A tryptophan on one of the target's helices is the most distinctive residue of this site, a broad aromatic surface among smaller polar and aliphatic side chains. The target is a PqqD family protein from Streptomyces, possibly just one domain of it, and the binder is a nanobody. All structures and binding effects here are computed, and none is measured.

Target: MFYRISEDLVWIAEEGEVRMYDAASGEFRTLNSTAAEVWPLLAEGATTEAICTEMARRYAPEDPDWGAQVAQDVRTFLAGLAEEGIVTEEEQSVAAEGAS

Starting nanobody: QVQLVETGGGLVQAGGSLRLSCAASGRHFSLYTIAWFRQAPGTEREFVALIDFDGSTYYADSVKGRFVISRDNDKNMAYLQMNSLKSEDTAIYYCGARLLNLYSSLKQLEKSAYWGQGTQVTVSS

In silico complex, binder last:
């Protein structure tokens, strides 16, 4: 599973922030701090599992119970973006093999 | 998992001041964004103020300049100083916590935060 960014969203990531404009709603938003760390991973096409693993690595190294809590809160954040139309949850497609 | 208890509510005259406290238990308080929301009878819960884990603050327009949010990570406490109180500030005030600042909007923050039980603030004329 991964998330695809809405075609109606314009965004810029810089200096630990992600500034967004949603043309469908006319709303501006800013992601800061940790939310701004998640966004580039999502924008590069990382799976939900990979995003959660990376954030747990950053904020809960060597603490699996805390790492699971970080991962759960990342999942909740991503689901919230989807509910608001900022991203769409996609099933992980297996890339057509044989292309090189 | 963080648990939150609000204190400091009560009855106060319009123009007065009140300070709410939010006591947190659980691990890693310094990694949470802390928010105050309020709810008056017959209304939806409304954002008041937040302080994220790096100390950045945000206020609803209706309280800007009158309310000040702060935190003390050594004591696992957050505070809401409410000045120049008006009758429309009457509500149950809820302290909430969200790990890091992992929310997409104030509505999502409201839905996903860990909440305390609330404390009543009543502003009389």
């Amino acid at each position: 599973m991964f998330y695809r960014i809405s075609e109606d969203l314009v965004w810029i990531a810089e200096e630990g922030e992600v500034r967004m404009y949603d043309a469908a709603s006319g709303e501006f938003r800013t992601l800061n701090s940790t939310a701004a760390e998640v966004w580039p991973l999502l924008a590069e096409g990382a799976t939900t599992e990979a995003i959660c693993t990376e954030m747990a690595r950053r904020y809960a190294p060597e603490d699996p119970d805390w790492g699971a809590q970080v991962a759960q809160d990342v999942r909740t954040f991503l689901a919230g973006l989807a509910e608001e139309g900022i991203v769409t949850e996609e099933e992980q497609s297996v890339a057509a093999e044989g292309a090189s | 998992q963080v648990q939150l208890v609000e204190t400091g509510g009560g009855l106060v005259q319009a123009g007065g001041s009140l300070r709410l406290s939010c006591a947190a238990s659980g691990r890693h308080f310094s990694l949470y964004t802390i928010a105050w929301f309020r709810q008056a009878p017959g209304t939806e819960r409304e954002f008041v103020a937040l302080i994220d884990f790096d100390g950045s603050t945000y206020y609803a327009d209706s309280v800007k300049g009158r309310f000040v949010i702060s935190r003390d990570n050594d004591k696992n406490m957050a505070y809401l100083q409410m000045n120049s109180l008006k009758s429309e500030d009457t509500a149950i005030y809820y302290c909430g916590a969200r790990l890091l600042n992992l929310y997409s909007s104030l509505k999502q923050l409201e839905k996903s935060a860990y909440w305390g039980q609330g404390t009543q603030v009543t502003v009389s004329s």

Numbering runs sequentially along each chain, without an antibody scheme. Initially, the binder's CDR1 gathers around target Trp66, CDR2 touches Ser33, and CDR3 reaches from Asn32 across to Glu84. Each candidate is built from, and compared with, the current lead, the best design so far.

The first candidate combines Leu31Arg and Leu100Lys, and it would seem to leave predicted affinity lower. In CDR1, Leu31 lies against target Trp66, while Leu100 in CDR3 meets Thr34 and Tyr59. The variant cannot be placed reliably, so its contacts are unknown, but putting charges into these nonpolar contacts is a plausible cost.

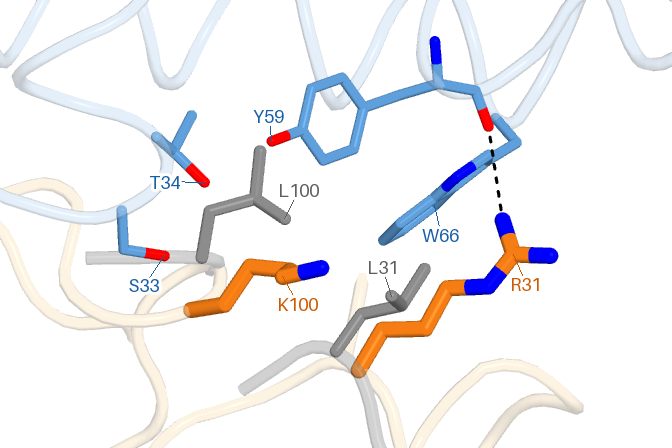
Leu31Arg and Leu100Lys near target Thr34, Tyr59 and Trp66, with old side chains gray, new ones orange and target residues blue. These views use one predicted model apiece and draw its polar contacts as dashes; the description keeps to bonds found in a majority of the models.

Our model estimates that Leu102Tyr with Tyr103Trp diminishes binding. In the current lead, CDR3's Leu102 nestles among target Thr34, Asp73, Val74 and Phe77, and Tyr103 only grazes Leu31 and Phe77. Again the binding geometry is uncertain. Enlarging both neighbors may crowd the loop.

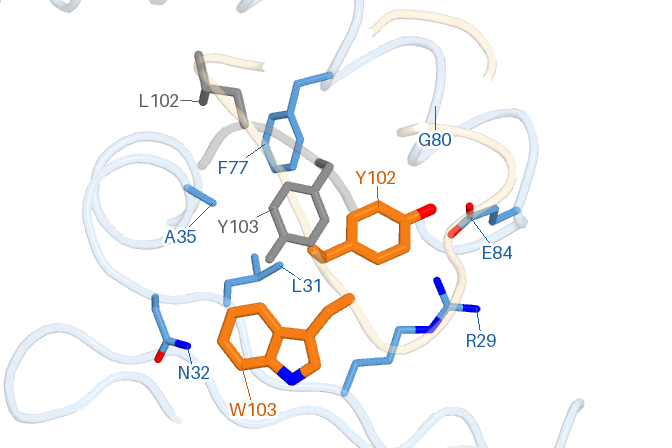
Leu102Tyr and Tyr103Trp, laid onto the earlier pose, near target Leu31, Asn32 and Phe77.

For Leu31Arg with Leu100Val, the computed verdict is an impaired binder. No dependable pose shows what replaces the leucine contacts with target Trp66, Thr34 and Tyr59. Valine keeps position 100 nonpolar, which casts suspicion on the arginine shared with the first candidate, though the shorter valine could also hurt.

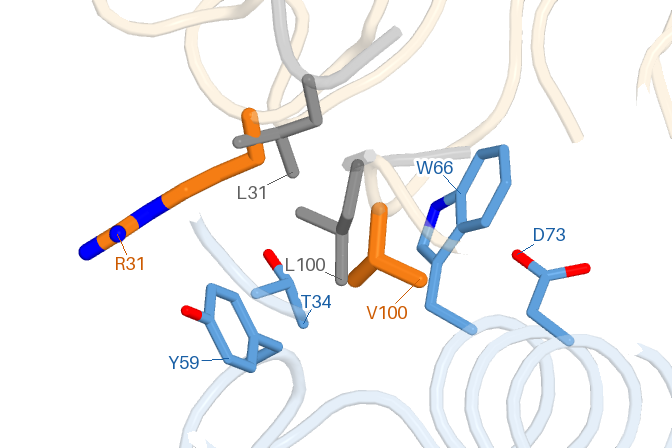
Leu31Arg and Leu100Val near target Thr34, Tyr59, Trp66 and Asp73.

Asn101Ser with Tyr103Thr, both in CDR3, appears to leave predicted affinity far higher. The pose shifts. Asn101 hydrogen-bonds to the backbone of target Asn32, Thr34 and Ala35, whereas Ser101 pairs backbone to backbone with Asn32. Thr103 replaces the tyrosine's glancing contact with backbone pairing and side-chain bonds to target Thr30. Binder Thr33 and Asp52 also gain bonds to target Asn32 and Ser33, while Arg98 loses some contact with Asp73. The smaller side chains probably let CDR3 lie along the target's exposed strand edge. Both mutations go into the current lead.

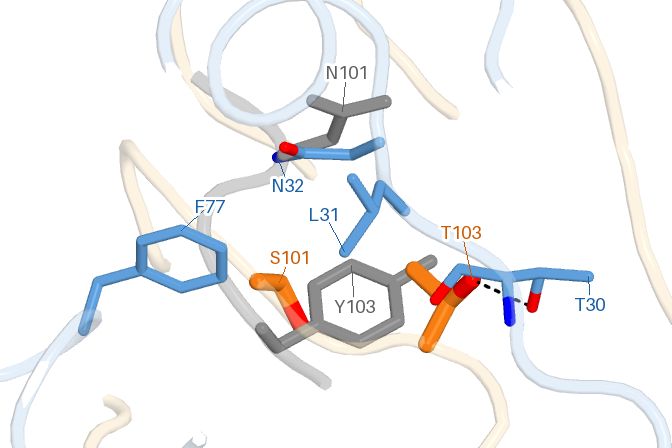
Asn101Ser and Tyr103Thr near target Thr30, Leu31, Asn32 and Phe77, with the old binder laid onto the new pose.

With Tyr32Gln in CDR1 and Asp54Ile in CDR2, the model estimates weaker binding. Tyr32 rests on target Trp66 and bonds to Gln69, and Asp54 bonds to Ser33. Neither replacement keeps a lasting contact, and binder Asp52 loses its bonds to Ser33 too. Removing an aromatic face and a hydrogen-bond acceptor could each contribute.

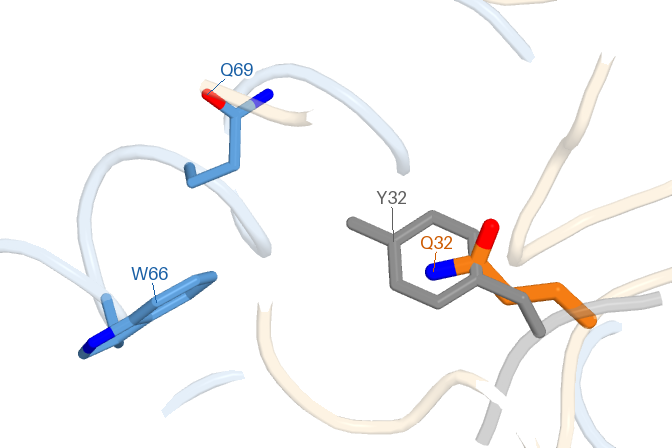
Tyr32Gln beside target Trp66 and Gln69.

Next comes Thr103Arg with Ser104Pro, and the predicted verdict is an improved binder. Arg103 gives up threonine's side-chain bonds but keeps the backbone pairing with target Thr30. Position 104 trades its bonds to Thr30 for a backbone bond to Arg29, against which the proline also sits. Binder Ser101 adds a side-chain bond to Asn32, and Leu102 settles against target Arg29 and Leu31, although the salt bridge from Arg98 to target Asp73 goes. Proline may stiffen the loop in a shape that suits the strand, but its share cannot be separated from arginine's. The pair is carried forward.

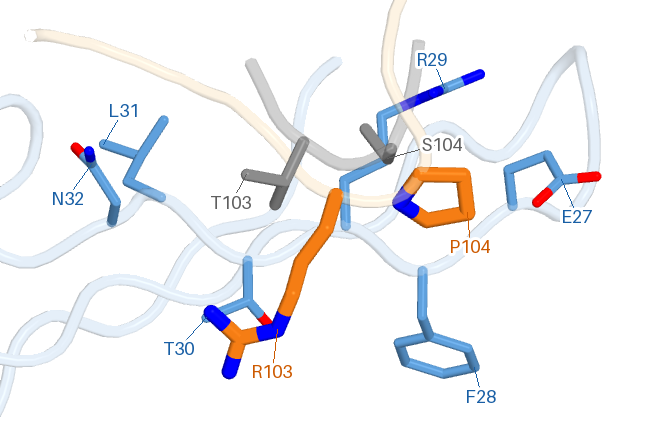
Thr103Arg and Ser104Pro along target Phe28, Arg29, Thr30, Leu31 and Asn32.

Ser101Met, on its own, would seem to leave predicted affinity far lower. The backbone pairing with target Asn32 survives, but methionine cannot replace serine's hydroxyl bond. Further along, binder Pro104 and Ser105 lose their backbone bonds to Arg29, and Leu109 leaves Phe77. A few new contacts do not compensate. The likely problem is a long side chain pushing the loop out of place.

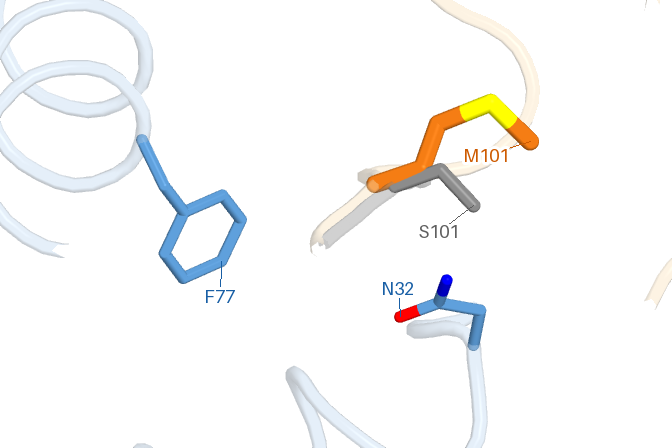
Ser101Met near target Asn32 and Phe77.

Our model estimates that Leu31Tyr in CDR1 with Phe53Lys in CDR2 boosts binding. Tyr31 keeps leucine's partners, target Tyr59 and Trp66, and offers them an aromatic ring. Where Phe53 simply leans on Ser33, Lys53 reaches out to hydrogen-bond with Thr34 and Tyr59. Binder Leu99 also gains contact with Thr34. Better ring packing and an amine that suits nearby hydroxyls are both reasonable explanations, and both mutations join the current lead.

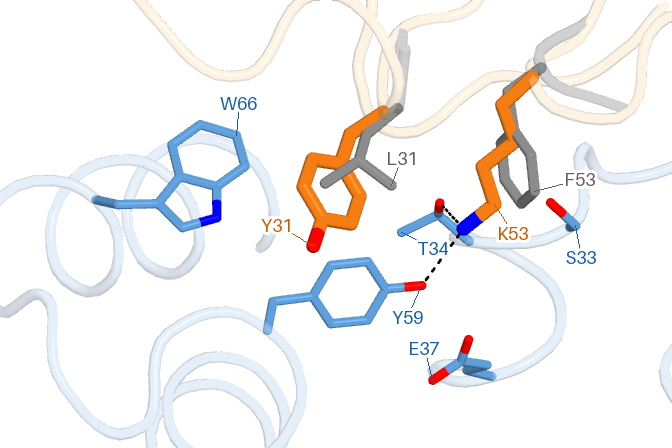
Leu31Tyr and Phe53Lys near target Ser33, Thr34, Glu37, Tyr59 and Trp66.

For His28Met with Arg103Gln, the verdict from the model is poorer binding. Met28 in CDR1 still touches target Trp66, and Gln103 still pairs with Thr30, though its packing moves from Thr30 to Asn32. Binder Leu106, Gln108 and Leu109 lose contacts with target Glu84, Glu83 and Gly80 respectively. That loosening may be the cost, but either mutation could be responsible.

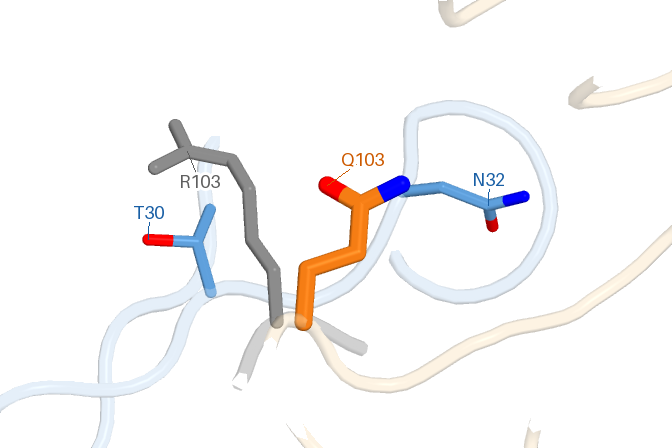
Arg103Gln beside target Thr30 and Asn32.

Arg27Trp with Leu102Met seems to leave predicted affinity about where it is. CDR1 exchanges a salt bridge to target Asp63 for a faint touch, while Met102 takes over leucine's contacts with Arg29 and Leu31. Unless the effects cancel, the salt bridge is dispensable and methionine is a fair substitute. The current lead stays unchanged.

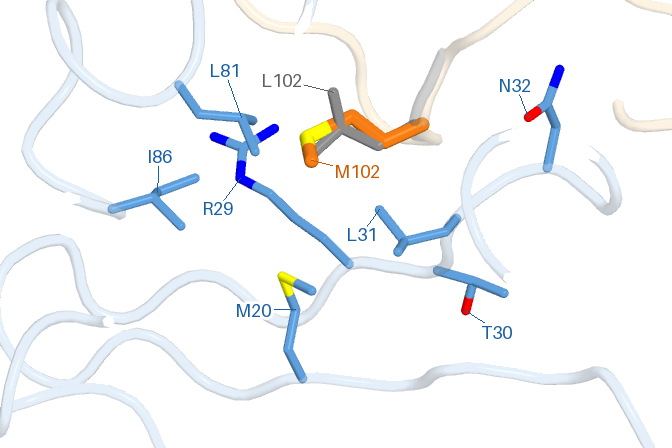
Leu102Met near target Met20, Arg29, Leu31, Leu81 and Ile86.

Leu100Phe alone diminishes binding in the model's estimate. In the current lead, Leu100 occupies a largely nonpolar pocket formed by target Thr34, Ala35, Val38, Asp73, Val74 and Phe77. Phenylalanine keeps these partners and reaches Met55 as well. However, binder Lys53 loses its bonds to Thr34 and Tyr59, and Leu99 swaps packing on Thr34 for a backbone bond. The larger ring probably fits at the expense of the surrounding interactions.

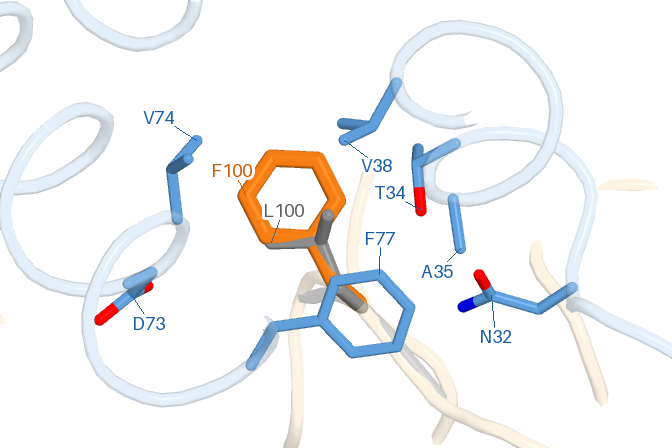
Leu100Phe among target Thr34, Ala35, Val38, Asp73, Val74 and Phe77.

Pair Leu100Phe with Tyr114Glu, and the computed verdict is an impaired binder. The phenylalanine makes the same contacts, and the same Lys53 bonds disappear. At the end of CDR3, Tyr114 bonds to target Gln69 and Asp73, whereas glutamate finds no stable partner and may be repelled by Asp73. A salt bridge from binder Lys111 to Glu83 does not rescue the candidate.

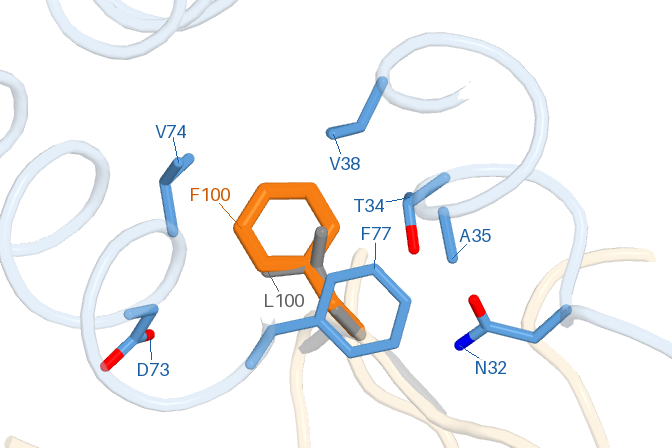
Leu100Phe, from the candidate with Tyr114Glu, near target Thr34, Val38, Asp73 and Phe77.

Leu99Phe together with Leu100Phe also appears to lower predicted affinity. Leu99 spans target Thr34, Trp66, Val70 and Asp73; its replacement gains Tyr59 and a backbone bond to Thr34 but lets go of Val70. With Phe100 again in the pocket, binder Tyr31 leaves Trp66 and Lys53 loses its bond to Thr34. Crowding is plausible, although Leu100Phe could explain the drop by itself.

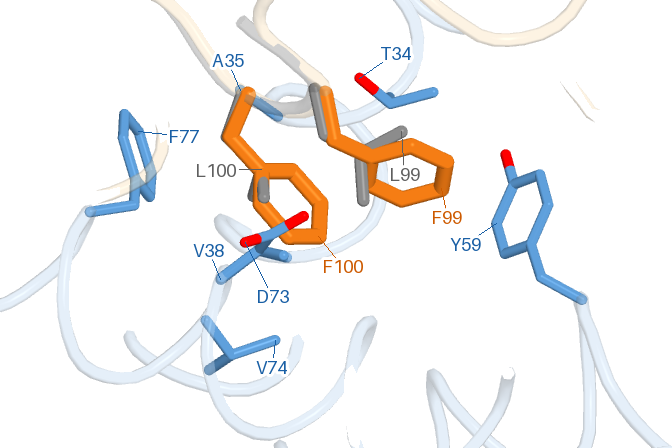
Leu99Phe and Leu100Phe near target Thr34, Val38, Tyr59, Asp73 and Phe77.

Our model estimates that Thr33Leu with Leu102Phe weakens binding. In CDR1, leucine can only rest against target Asn32, where threonine forms a hydrogen bond. Phe102 extends beyond Arg29 and Leu31 to Leu81, Glu84 and Ile86, but binder Leu106 loses Arg29 and Glu84, and Ser101 loses its side-chain bond to Asn32. Despite new polar contacts elsewhere, disturbing the Asn32 network or displacing Leu106 may outweigh the ring's extra reach.

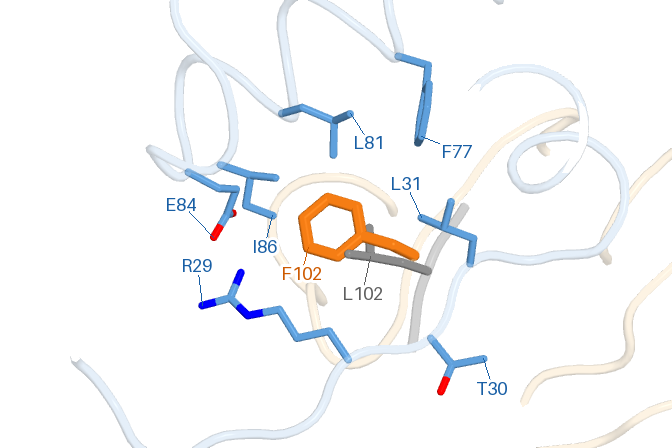
Leu102Phe near target Arg29, Leu31, Leu81, Glu84 and Ile86.

For Pro104Asp with Leu109Tyr, the predicted verdict is a roughly equivalent binder. Neither new CDR3 residue holds a consistent contact, so proline's hold on target Arg29 and leucine's on Phe77 and Gly80 are gone. Binder Ser105 and Lys107 pick up Glu84, while Leu106 and Ser101 lose contacts. These changes do not readily explain the tie, and the current lead is kept.

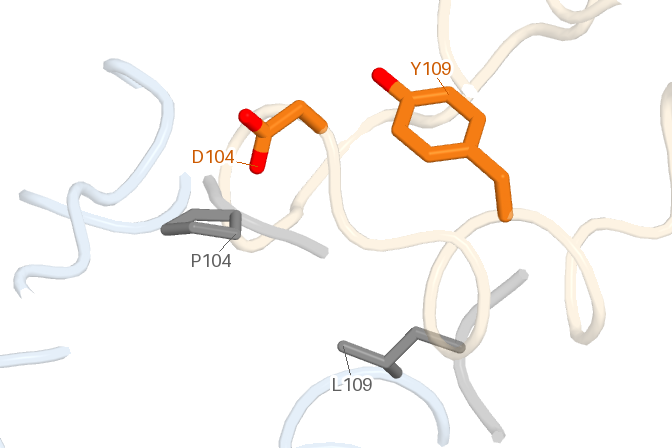
Pro104Asp and Leu109Tyr, with the old binder laid onto the new pose and no target residue close enough to draw.

Tyr32Ile with Leu100Phe would seem to leave predicted affinity far lower. Ile32 still touches target Trp66, and binder Val2 joins it, but Tyr31 loses that contact. Phe100 fills its pocket as before, and Lys53 again loses its bond to Thr34. The drop exceeds that of Leu100Phe alone, suggesting that a branched aliphatic group is a poor substitute for Tyr32's ring.

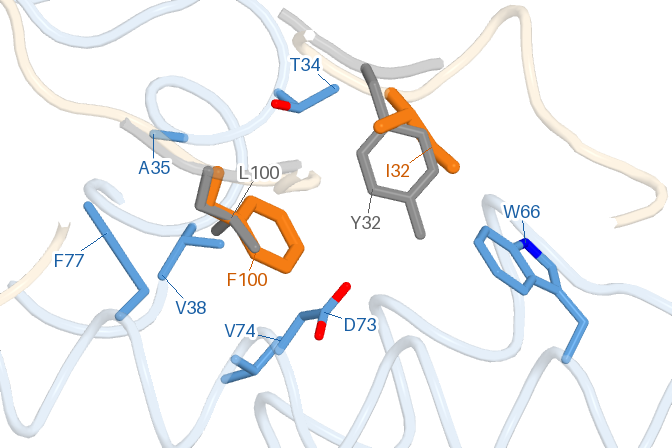
Tyr32Ile and Leu100Phe near target Thr34, Val38, Trp66, Asp73 and Phe77.

His28Ile reduces binding by the model's estimate. Isoleucine stays against target Trp66, yet binder Tyr31 loses Trp66, Leu100 loses Val38, and Gln108 moves from Glu83 to Gly80. Taken with the Met28 candidate, this suggests that histidine's flat ring positions CDR1 in a way that nonpolar bulk does not.

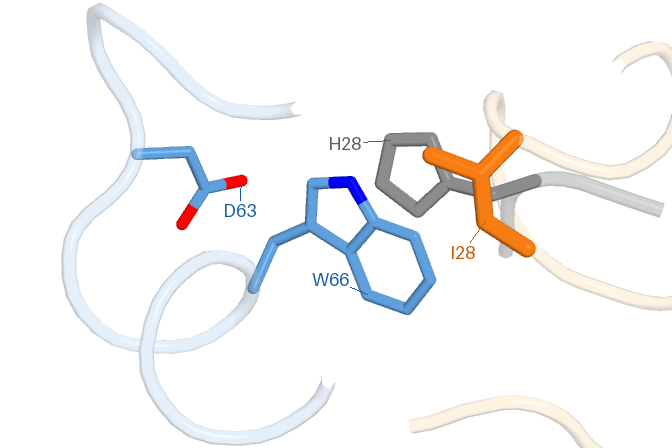
His28Ile near target Asp63 and Trp66.

For Gln108Asn in CDR3, the computed verdict is an improved binder. Glutamine merely lies against target Glu83 and Glu84. Asparagine keeps the Glu84 contact and hydrogen-bonds to Glu83 and the backbone of Gly80. Being one carbon shorter apparently places the amide at a better distance from these acceptors, and the mutation is kept.

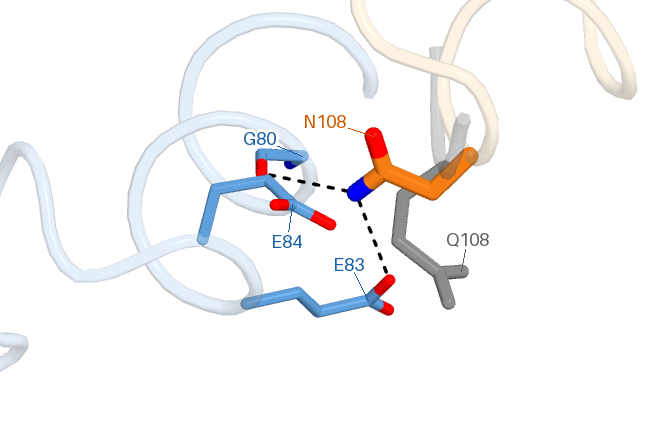
Gln108Asn beside target Gly80, Glu83 and Glu84.

That candidate is the best overall, with a confidently modelled interface and far better predicted binding than the start. It differs by Leu31Tyr, Phe53Lys, Asn101Ser, Tyr103Arg, Ser104Pro and Gln108Asn.

Final nanobody: QVQLVETGGGLVQAGGSLRLSCAASGRHFSYYTIAWFRQAPGTEREFVALIDKDGSTYYADSVKGRFVISRDNDKNMAYLQMNSLKSEDTAIYYCGARLLSLRPSLKNLEKSAYWGQGTQVTVSS

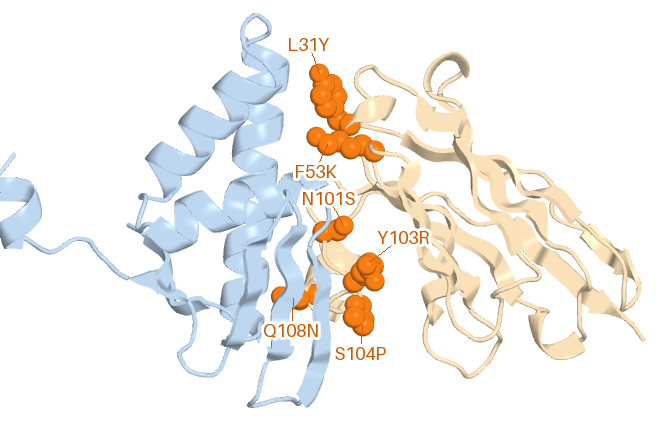
The final complex, with the target pale blue, the binder pale orange and side chains that differ from the start as orange spheres.

So what does this target want? The predictions favor a CDR3 whose backbone runs along target Arg29 to Asn32, with a small polar serine at binder position 101. Arginine at 103 and proline at 104 work as a pair, though proline appears replaceable. They favor leucines at 99 and 100, the latter in the pocket by target Val38, Val74 and Phe77, and leucine or methionine at 102.

Around target Trp66, the predictions favor rings: His28, Tyr31 and Tyr32. Polar partners belong nearby, with binder Thr33 and Asp52 at target Asn32 and Ser33, and Tyr114 at Gln69. Binder Lys53 bonds to Thr34 and Tyr59 and, in the final model, forms a salt bridge with Glu37. A short amide at 108 suits target Gly80 and Glu83.

The clearest things to avoid are methionine at 101, phenylalanine at 100 and isoleucine at 28. Arginine at 31, non-aromatic residues at 32 and aromatics at 102 are also suspect, though they appear only in combinations. On this surface, the predictions seldom reward a larger side chain that gains contacts while its neighbors lose theirs.